A tryptophan on a β-strand, flanked by isoleucine and phenylalanine side chains, marks this site on the target, an NAD-binding Rossmann-fold oxidoreductase from Alkalibacterium. The binder is a helical miniprotein of 67 residues. All structures, and the direction of every change in binding, are computed predictions that no measurement has confirmed.

Target sequence: MCKIKWAIIGSGDAAHQFASQFEDAHAELTGVASTTLQKAFEFSTRFNIKKAYGTYEELAIDPEIDILYIAPTNHSHYTNMLMALNAGKHVFYENSIALNNQQLDEVLTLAQKKNLLVAETMTIHDLLLYKDLTEETETGQDGDHSKALAYEINSITHTLLTEKDFTSRCHHRSQ

Starting binder sequence: SILDAVRELKRAAEAKGEPRFRDPERDAEAMEREVLGMSEEERARNSMRLKISIFTFKVRFFDKVNQ

Structure prediction before any mutation:
Amino acid sequence: MCKIKWAIIGSGDAAHQFASQFEDAHAELTGVASTTLQKAFEFSTRFNIKKAYGTYEELAIDPEIDILYIAPTNHSHYTNMLMALNAGKHVFYENSIALNNQQLDEVLTLAQKKNLLVAETMTIHDLLLYKDLTEETETGQDGDHSKALAYEINSITHTLLTEKDFTSRCHHRSQ
Amino acid sequence: SILDAVRELKRAAEAKGEPRFRDPERDAEAMEREVLGMSEEERARNSMRLKISIFTFKVRFFDKVNQ
């Protein structure tokens, strides 16, 4: 079984809460980066994380990592998100400091071009529990959950079908 | 092509020895049912864990959709 490898950019309070709630059978928390190696090492020891980096850039280029969680830091979210995307990493980010519209457009355009997923913590929270009413036909009264799931699947499928890399996968999986 | 991708998804689901099981859309529905089985208080306490699971699923689906 091939686990999705997550790593954390930042070691503050939001990063601590993220790590403390990190639990999923298909995911592993593999790395953490802070502004110094000492801070990253202390964080890694507390949460049993196997890799600690004293710069964000060293973590971002680690080929083992699939997803970067970007916590609030004293550096720009915009800079950290571009760094992550340019290194080929999916991005999950804390929106404690808002990107302006131009910065957000640039980030999302780059993610689409590189075939990477980006989600903000508040937005993804709503995806399973949020009623999407883009198509509501009154005749399908109990169809709201099915419509929301179909919309989410169609969004994922559309992304995969417009990007040619969706057939890449962990090679040691059989099924 | 879009048709090829749809065919691959259906073929993968059937090839796993689960031909009566749903395609990948049904996997998303199963995840939603699990979350809906939680109370509002349980969902609030598990908010970040659930977000981690949802995004992990999207990346798994994105990176590991059938060959």

The binder lays its third helix across the site, with Ile52, Phe55 and Thr56 around target Trp6. Each mutant is compared with the template, meaning the best design up to that point. Mutated positions always belong to the binder.

## Mutant 1: positions 23 and 66

With glutamate in place of Asp23 and methionine in place of Asn66, the predicted association with the target seems to improve. Neither original residue holds a lasting contact. Glu23, in the second helix, only grazes target Met1, and Met66, near the binder's C-terminus, finds no regular partner. The binder settles somewhat differently, but the contacts do not explain the gain. This mutant becomes the template.

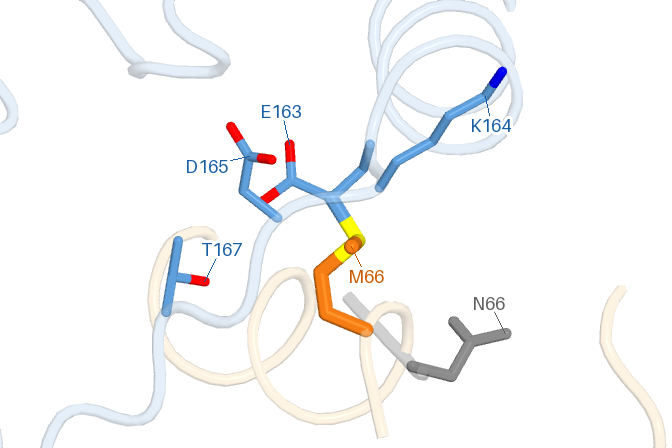
Methionine in place of Asn66 near target Glu163, Lys164 and Asp165, with the old binder overlaid on the new pose (old side chain gray, new orange, target residues blue). Throughout, dashed lines are the polar contacts of just the one model drawn; some don't hold up in repeat predictions, and the text doesn't count them.

## Mutant 2: positions 8 and 56

Swapping in valine for Glu8 and histidine for Thr56 is expected to leave a much weaker binder. Glu8, in the first helix, has no regular partner, whereas Thr56 hydrogen-bonds to target Trp6 and nestles against Ile4, His26 and Ala27. The mutant cannot be placed reliably. An imidazole ring may be too bulky for the threonine's niche, and the template stays.

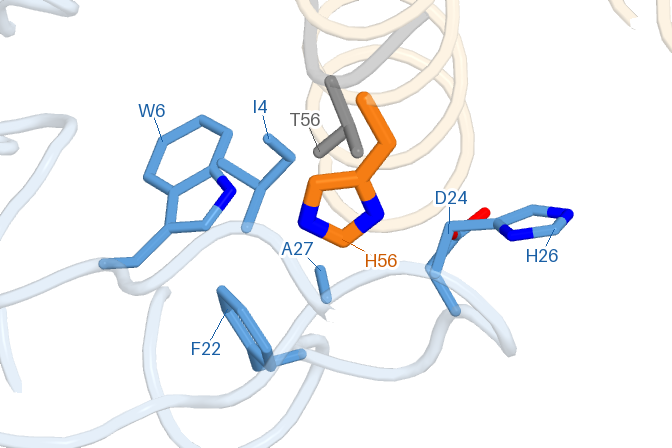
Histidine in place of Thr56, overlaid on the template's pose, near target Ile4, Trp6, His26 and Ala27.

## Mutant 3: positions 45 and 53

With glutamine installed for Arg45 and proline for Ser53, the binder is predicted to prove far inferior. Arg45 merely brushes target Gln21, but Ser53 hydrogen-bonds to Asp24 in a target loop. No trustworthy binding mode emerges. Proline lacks the hydroxyl and may also distort the middle of the binding helix. Both mutations are dropped.

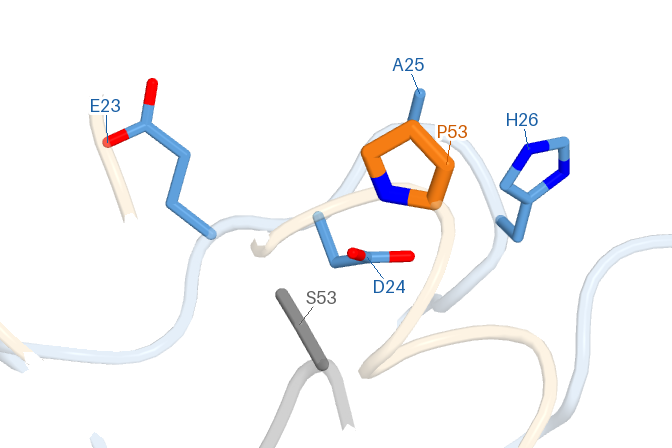
Proline in place of Ser53, overlaid on the template's pose, near target Glu23, Asp24 and His26.

## Mutant 4: positions 41 and 62

Per the model, arginine in place of Glu41 with glutamine in place of Phe62 probably boosts affinity. Position 41 stays out of the interface. Phe62 rests against target His90 and Leu117; Gln62 keeps the Leu117 contact and adds a hydrogen bond to the backbone of target Asn115. As the binder adjusts, its Met66 gains target Phe166 and its Val65 loses Leu160. An amide plausibly suits this polar rim, although its effect is not isolated. Both mutations enter the template.

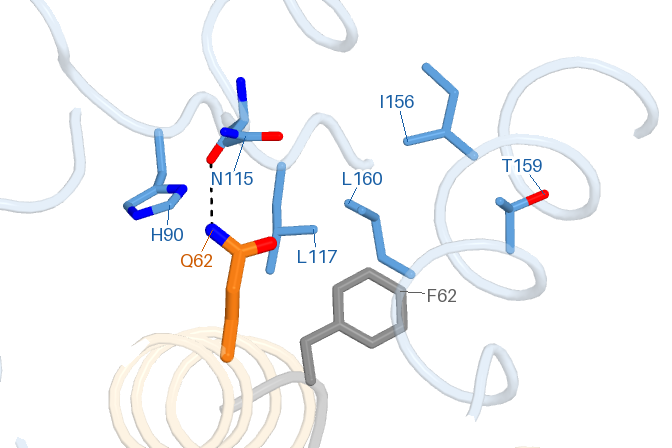
Glutamine in place of Phe62, beside target His90, Asn115 and Leu117.

## Mutant 5: positions 56 and 66

With methionine in place of Thr56 and glutamine in place of Met66, the modelled association deteriorates sharply. Met56 keeps the threonine's neighbours and reaches target Asp24, but it touches Trp6 without the hydrogen bond. Binder Val59 slides from target Ile4 to Leu117. Gln66 gives up target Phe166 and only skims Asn115. Either mutation could contribute, and neither is kept.

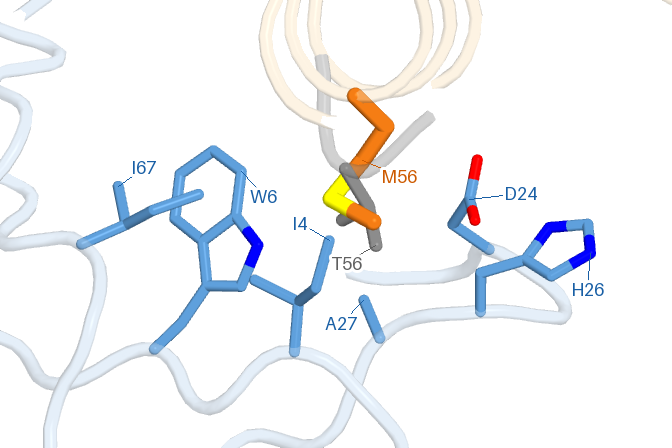
Methionine in place of Thr56, among target Ile4, Trp6, Asp24 and His26.

## Mutant 6: positions 14 and 66

Swapping in arginine for Glu14 and asparagine for Met66 should, by prediction, leave a stronger binder. Position 14, in the first helix, engages nothing before or after. The restored Asn66 trades methionine's contacts with target Asn115 and Phe166 for glancing ones with Asn115 and Ser168, while binder Gln62 gains a further hydrogen bond to Asn115. The Phe166 contact thus appears dispensable, which points to Thr56 as the costlier loss in mutant 5. This design becomes the template.

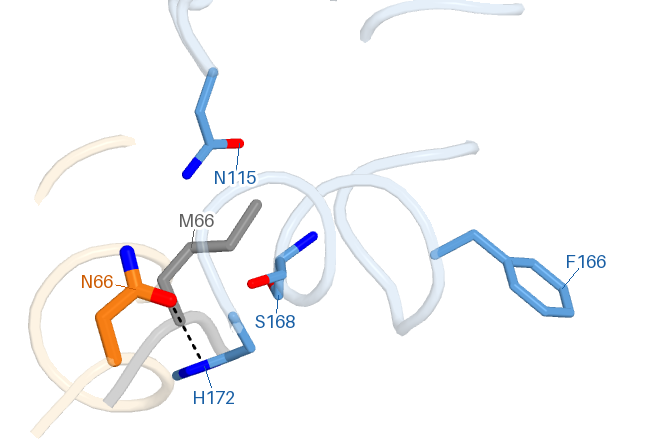
Asparagine in place of Met66, near target Asn115, Phe166 and Ser168.

## Mutant 7: positions 52 and 59

With serine installed for Ile52 and arginine for Val59, the binder is expected to prove greatly inferior. Ile52 lies against target Trp6, Phe18 and Phe22, and Val59 against Ile4, Ile67 and His90. The mutant finds no dependable placement. Serine probably leaves the aromatic cluster uncovered, while arginine brings a long, charged chain into a largely nonpolar recess. The template is unchanged.

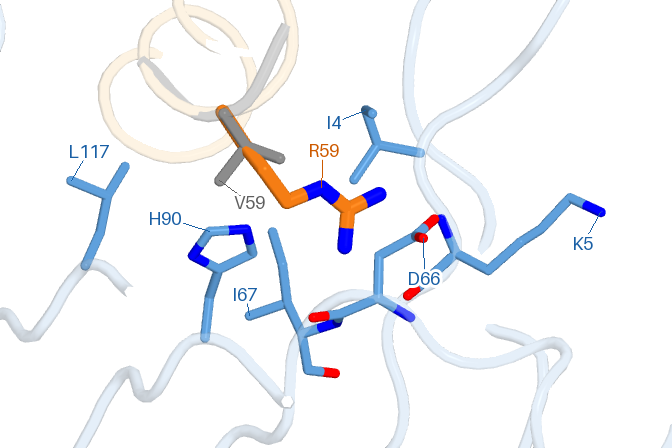
Arginine in place of Val59, overlaid on the template's pose, near target Ile4, Ile67 and His90.

## Mutant 8: positions 52 and 55

Per the model, tyrosine in place of both Ile52 and Phe55 probably lowers affinity a great deal. Tyr52 adds target Gln21 and Phe92 to the isoleucine's partners. Tyr55 retains the phenylalanine's pocket and hydrogen-bonds to the backbone of target Val91 and Leu117. However, binder Met48 loses target Phe18 and Gln21, and Gln62 loses a hydrogen bond to Asn115. The larger side chains may unseat the helix despite their extra contacts. Neither is retained.

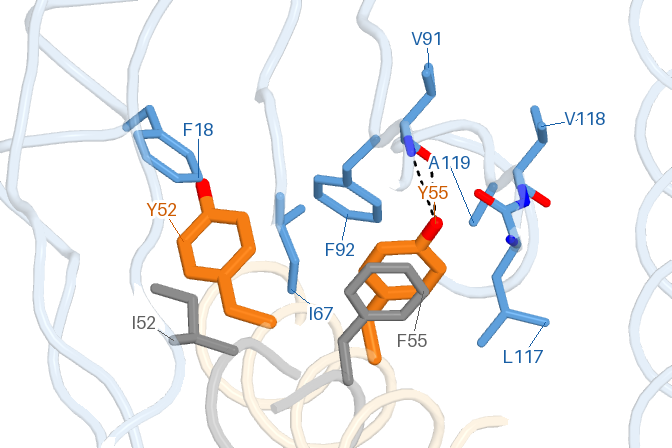
Tyrosines in place of Phe55 and Ile52, with target Phe18, Val91, Phe92 and Leu117.

## Mutant 9: positions 46 and 49

With serine in place of Asn46 and proline in place of Arg49, the computed association worsens severely. Asn46 has no regular partner, while Arg49 leans on target Glu23. The mutant's position on the target is uncertain. As in mutant 3, proline may disrupt the binding helix, here also removing a positive charge beside an acidic loop. The template stands.

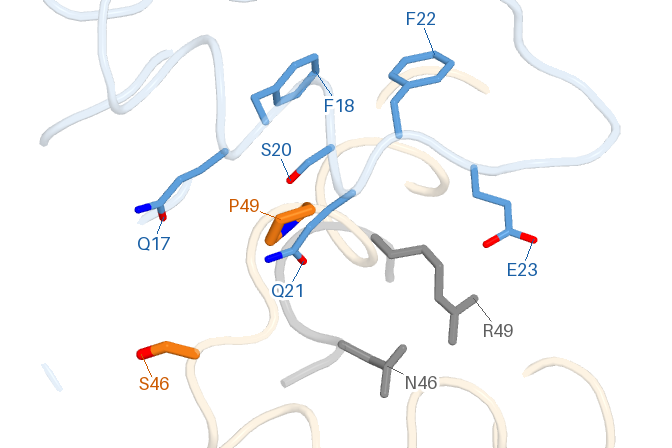
Proline in place of Arg49 and serine in place of Asn46, overlaid on the template's pose, near target Gln21, Phe22 and Glu23.

## Mutant 10: positions 8 and 56

Swapping in lysine for Glu8 and valine for Thr56 is predicted to leave a far weaker binder. Lys8 grazes target Ile153 and Thr157. Valine, close to threonine in shape, keeps its neighbours and adds target Asp24, but cannot hydrogen-bond to Trp6. New contacts from binder Ala12 and Lys16 to target Leu161, and a salt bridge from binder Lys51 to target Asp126, do not compensate. Every replacement of Thr56 so far lacks its hydroxyl, suggesting that this group matters. The mutant is discarded.

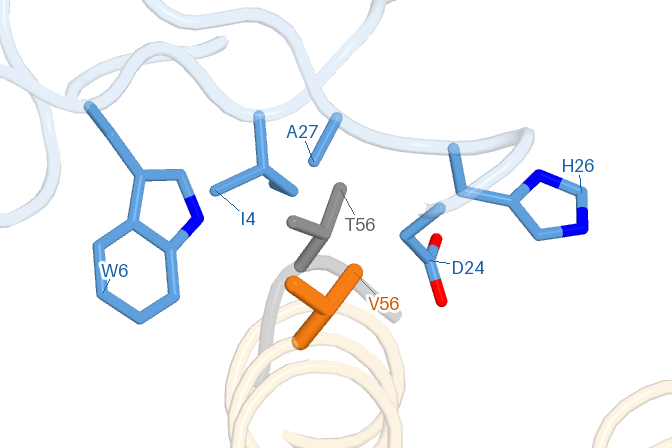
Valine in place of Thr56, among target Ile4, Trp6, Asp24 and His26.

## Mutant 11: positions 19 and 23

With alanine installed for Pro19 and aspartate for Glu23, the binder is modelled as markedly inferior. Both sit in the second helix, without lasting target contacts before or after. Binder Gln62 loses a hydrogen bond to target Asn115 and leans on Leu117. An indirect effect on the binder's fold is possible, but the contacts hardly explain so large a loss. Pro19 and Glu23 remain.

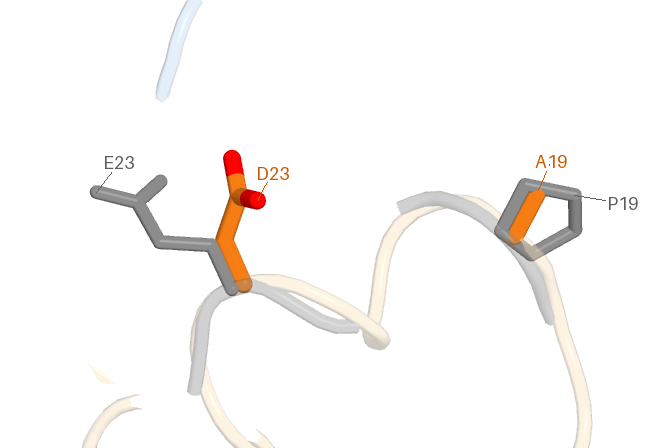
Aspartate in place of Glu23 and alanine in place of Pro19, with the old binder overlaid on the new pose and no target residue close enough to draw.

## Mutant 12: positions 45 and 61

Per the model, asparagine in place of Arg45 with methionine in place of Phe61 probably lowers affinity. Asn45 brushes target Gln21 as arginine does, and Met61 just reaches target Leu160, where phenylalanine has no regular contact. The binder moves, and its Gln62 again loses a hydrogen bond to target Asn115, which may contribute. The template is kept.

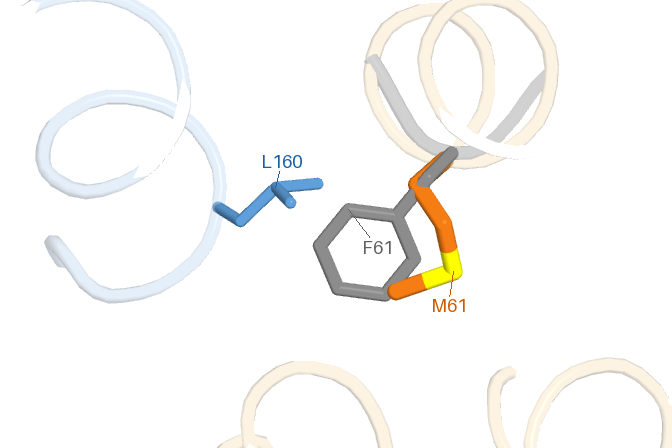
Methionine in place of Phe61 near target Leu160, with the old binder overlaid on the new pose.

## Mutant 13: positions 8 and 55

With serine in place of Glu8 and histidine in place of Phe55, the predicted association falls off steeply. Glu8 is outside the interface, but Phe55 fills a pocket formed by target Trp6, Ile67, His90, Val91, Phe92, Leu117 and Ala119. No convincing complex results. Histidine, like tyrosine earlier, probably brings unwelcome polarity into this mainly hydrophobic pocket. Neither mutation is adopted.

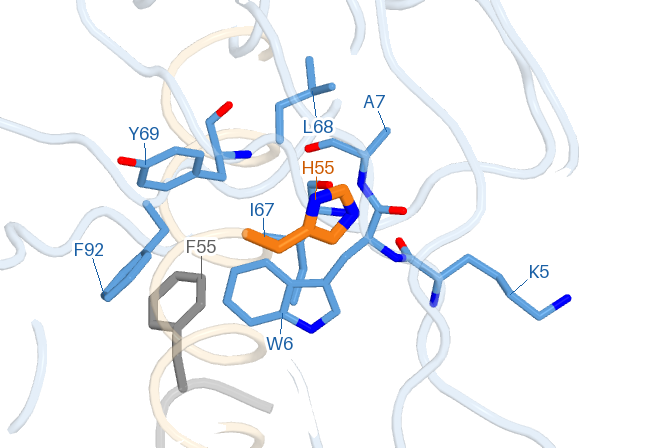
Histidine in place of Phe55, overlaid on the template's pose, near target Trp6, Ile67 and Phe92.

## Mutant 14: positions 8 and 53

Swapping in leucine for Glu8 and aspartate for Ser53 is expected to leave a much poorer binder. Leu8, like glutamate, engages nothing. Asp53 replaces the serine's hydrogen bond to target Asp24 with a close approach of like charges, and the binder adopts a different orientation. Repulsion is a likely cause, and the template is unchanged.

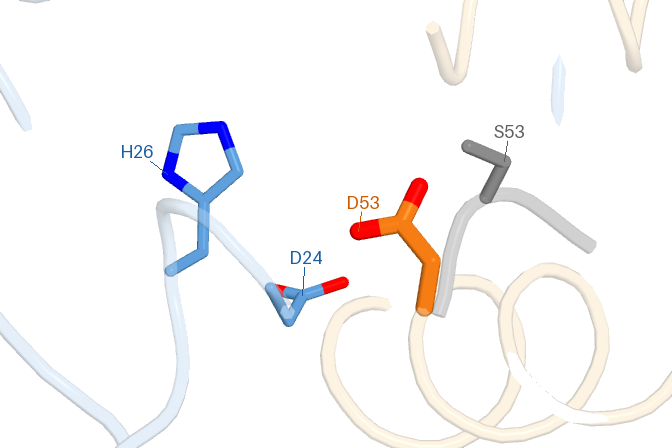
Aspartate in place of Ser53 near target Asp24 and His26, with the old binder overlaid on the new pose.

## Mutant 15: positions 8 and 58

With glutamine installed for both Glu8 and Lys58, the binder is predicted to prove about equivalent. Gln8 newly meets target Leu128 and Leu129, hydrogen-bonding to the Leu128 backbone. Gln58 touches target Ile156 rather than the lysine's Leu160, while binder Gln62 exchanges a hydrogen bond to target Asn115 for contact with Leu117. Gains and losses may cancel, and the template stays. Glu8 appears replaceable, which strengthens the suspicion on its partner mutations in mutants 2, 10, 13 and 14.

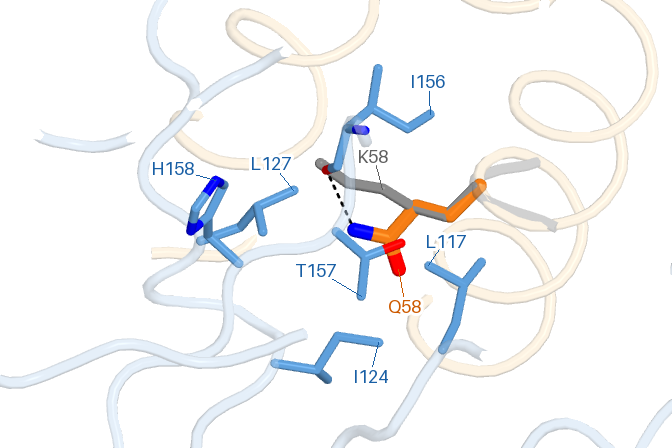
Glutamine in place of Lys58 near target Leu117, Ile124 and Ile156, with the old binder overlaid on the new pose.

## The resulting design and what the target favors

The best design overall is mutant 6: SILDAVRELKRAARAKGEPRFREPERDAEAMEREVLGMSERERARNSMRLKISIFTFKVRFQDKVNQ

It differs from the start by Arg14, Glu23, Arg41 and Gln62. It is predicted to bind far better, and its interface is modelled with confidence.

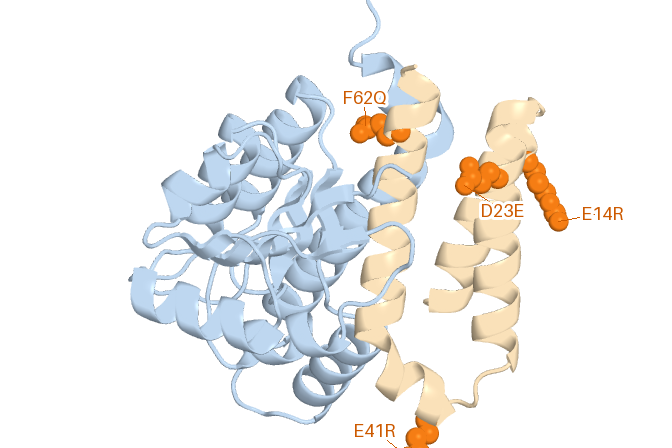
The whole final complex, with the target pale blue, the binder pale orange and side chains that differ from the start as orange spheres.

Because mutations always come in pairs, preferences at single positions are inferences. The predictions favor an unbroken helix with a nonpolar centre: phenylalanine at binder position 55 in the pocket by target Trp6 and Phe92, isoleucine at 52 against the aromatic cluster, and valine at 59 against Ile4 and Ile67. Binder Met48 extends this face to target Phe18.

Around that centre they favor small hydroxyl residues, with binder Thr56 bonding to target Trp6 and Ser53 to Asp24, and glutamine at 62 bonding to target Asn115 and Glu163. Binder Lys51 bonds to the target Thr121 backbone, and Arg49, Lys58 and Arg60 line the edges.

The predictions disfavor proline within the binding helix, polar or oversized side chains in the centre, loss of the Thr56 hydroxyl, and negative charge facing target Asp24. Extra contacts alone do not bring a better predicted binder.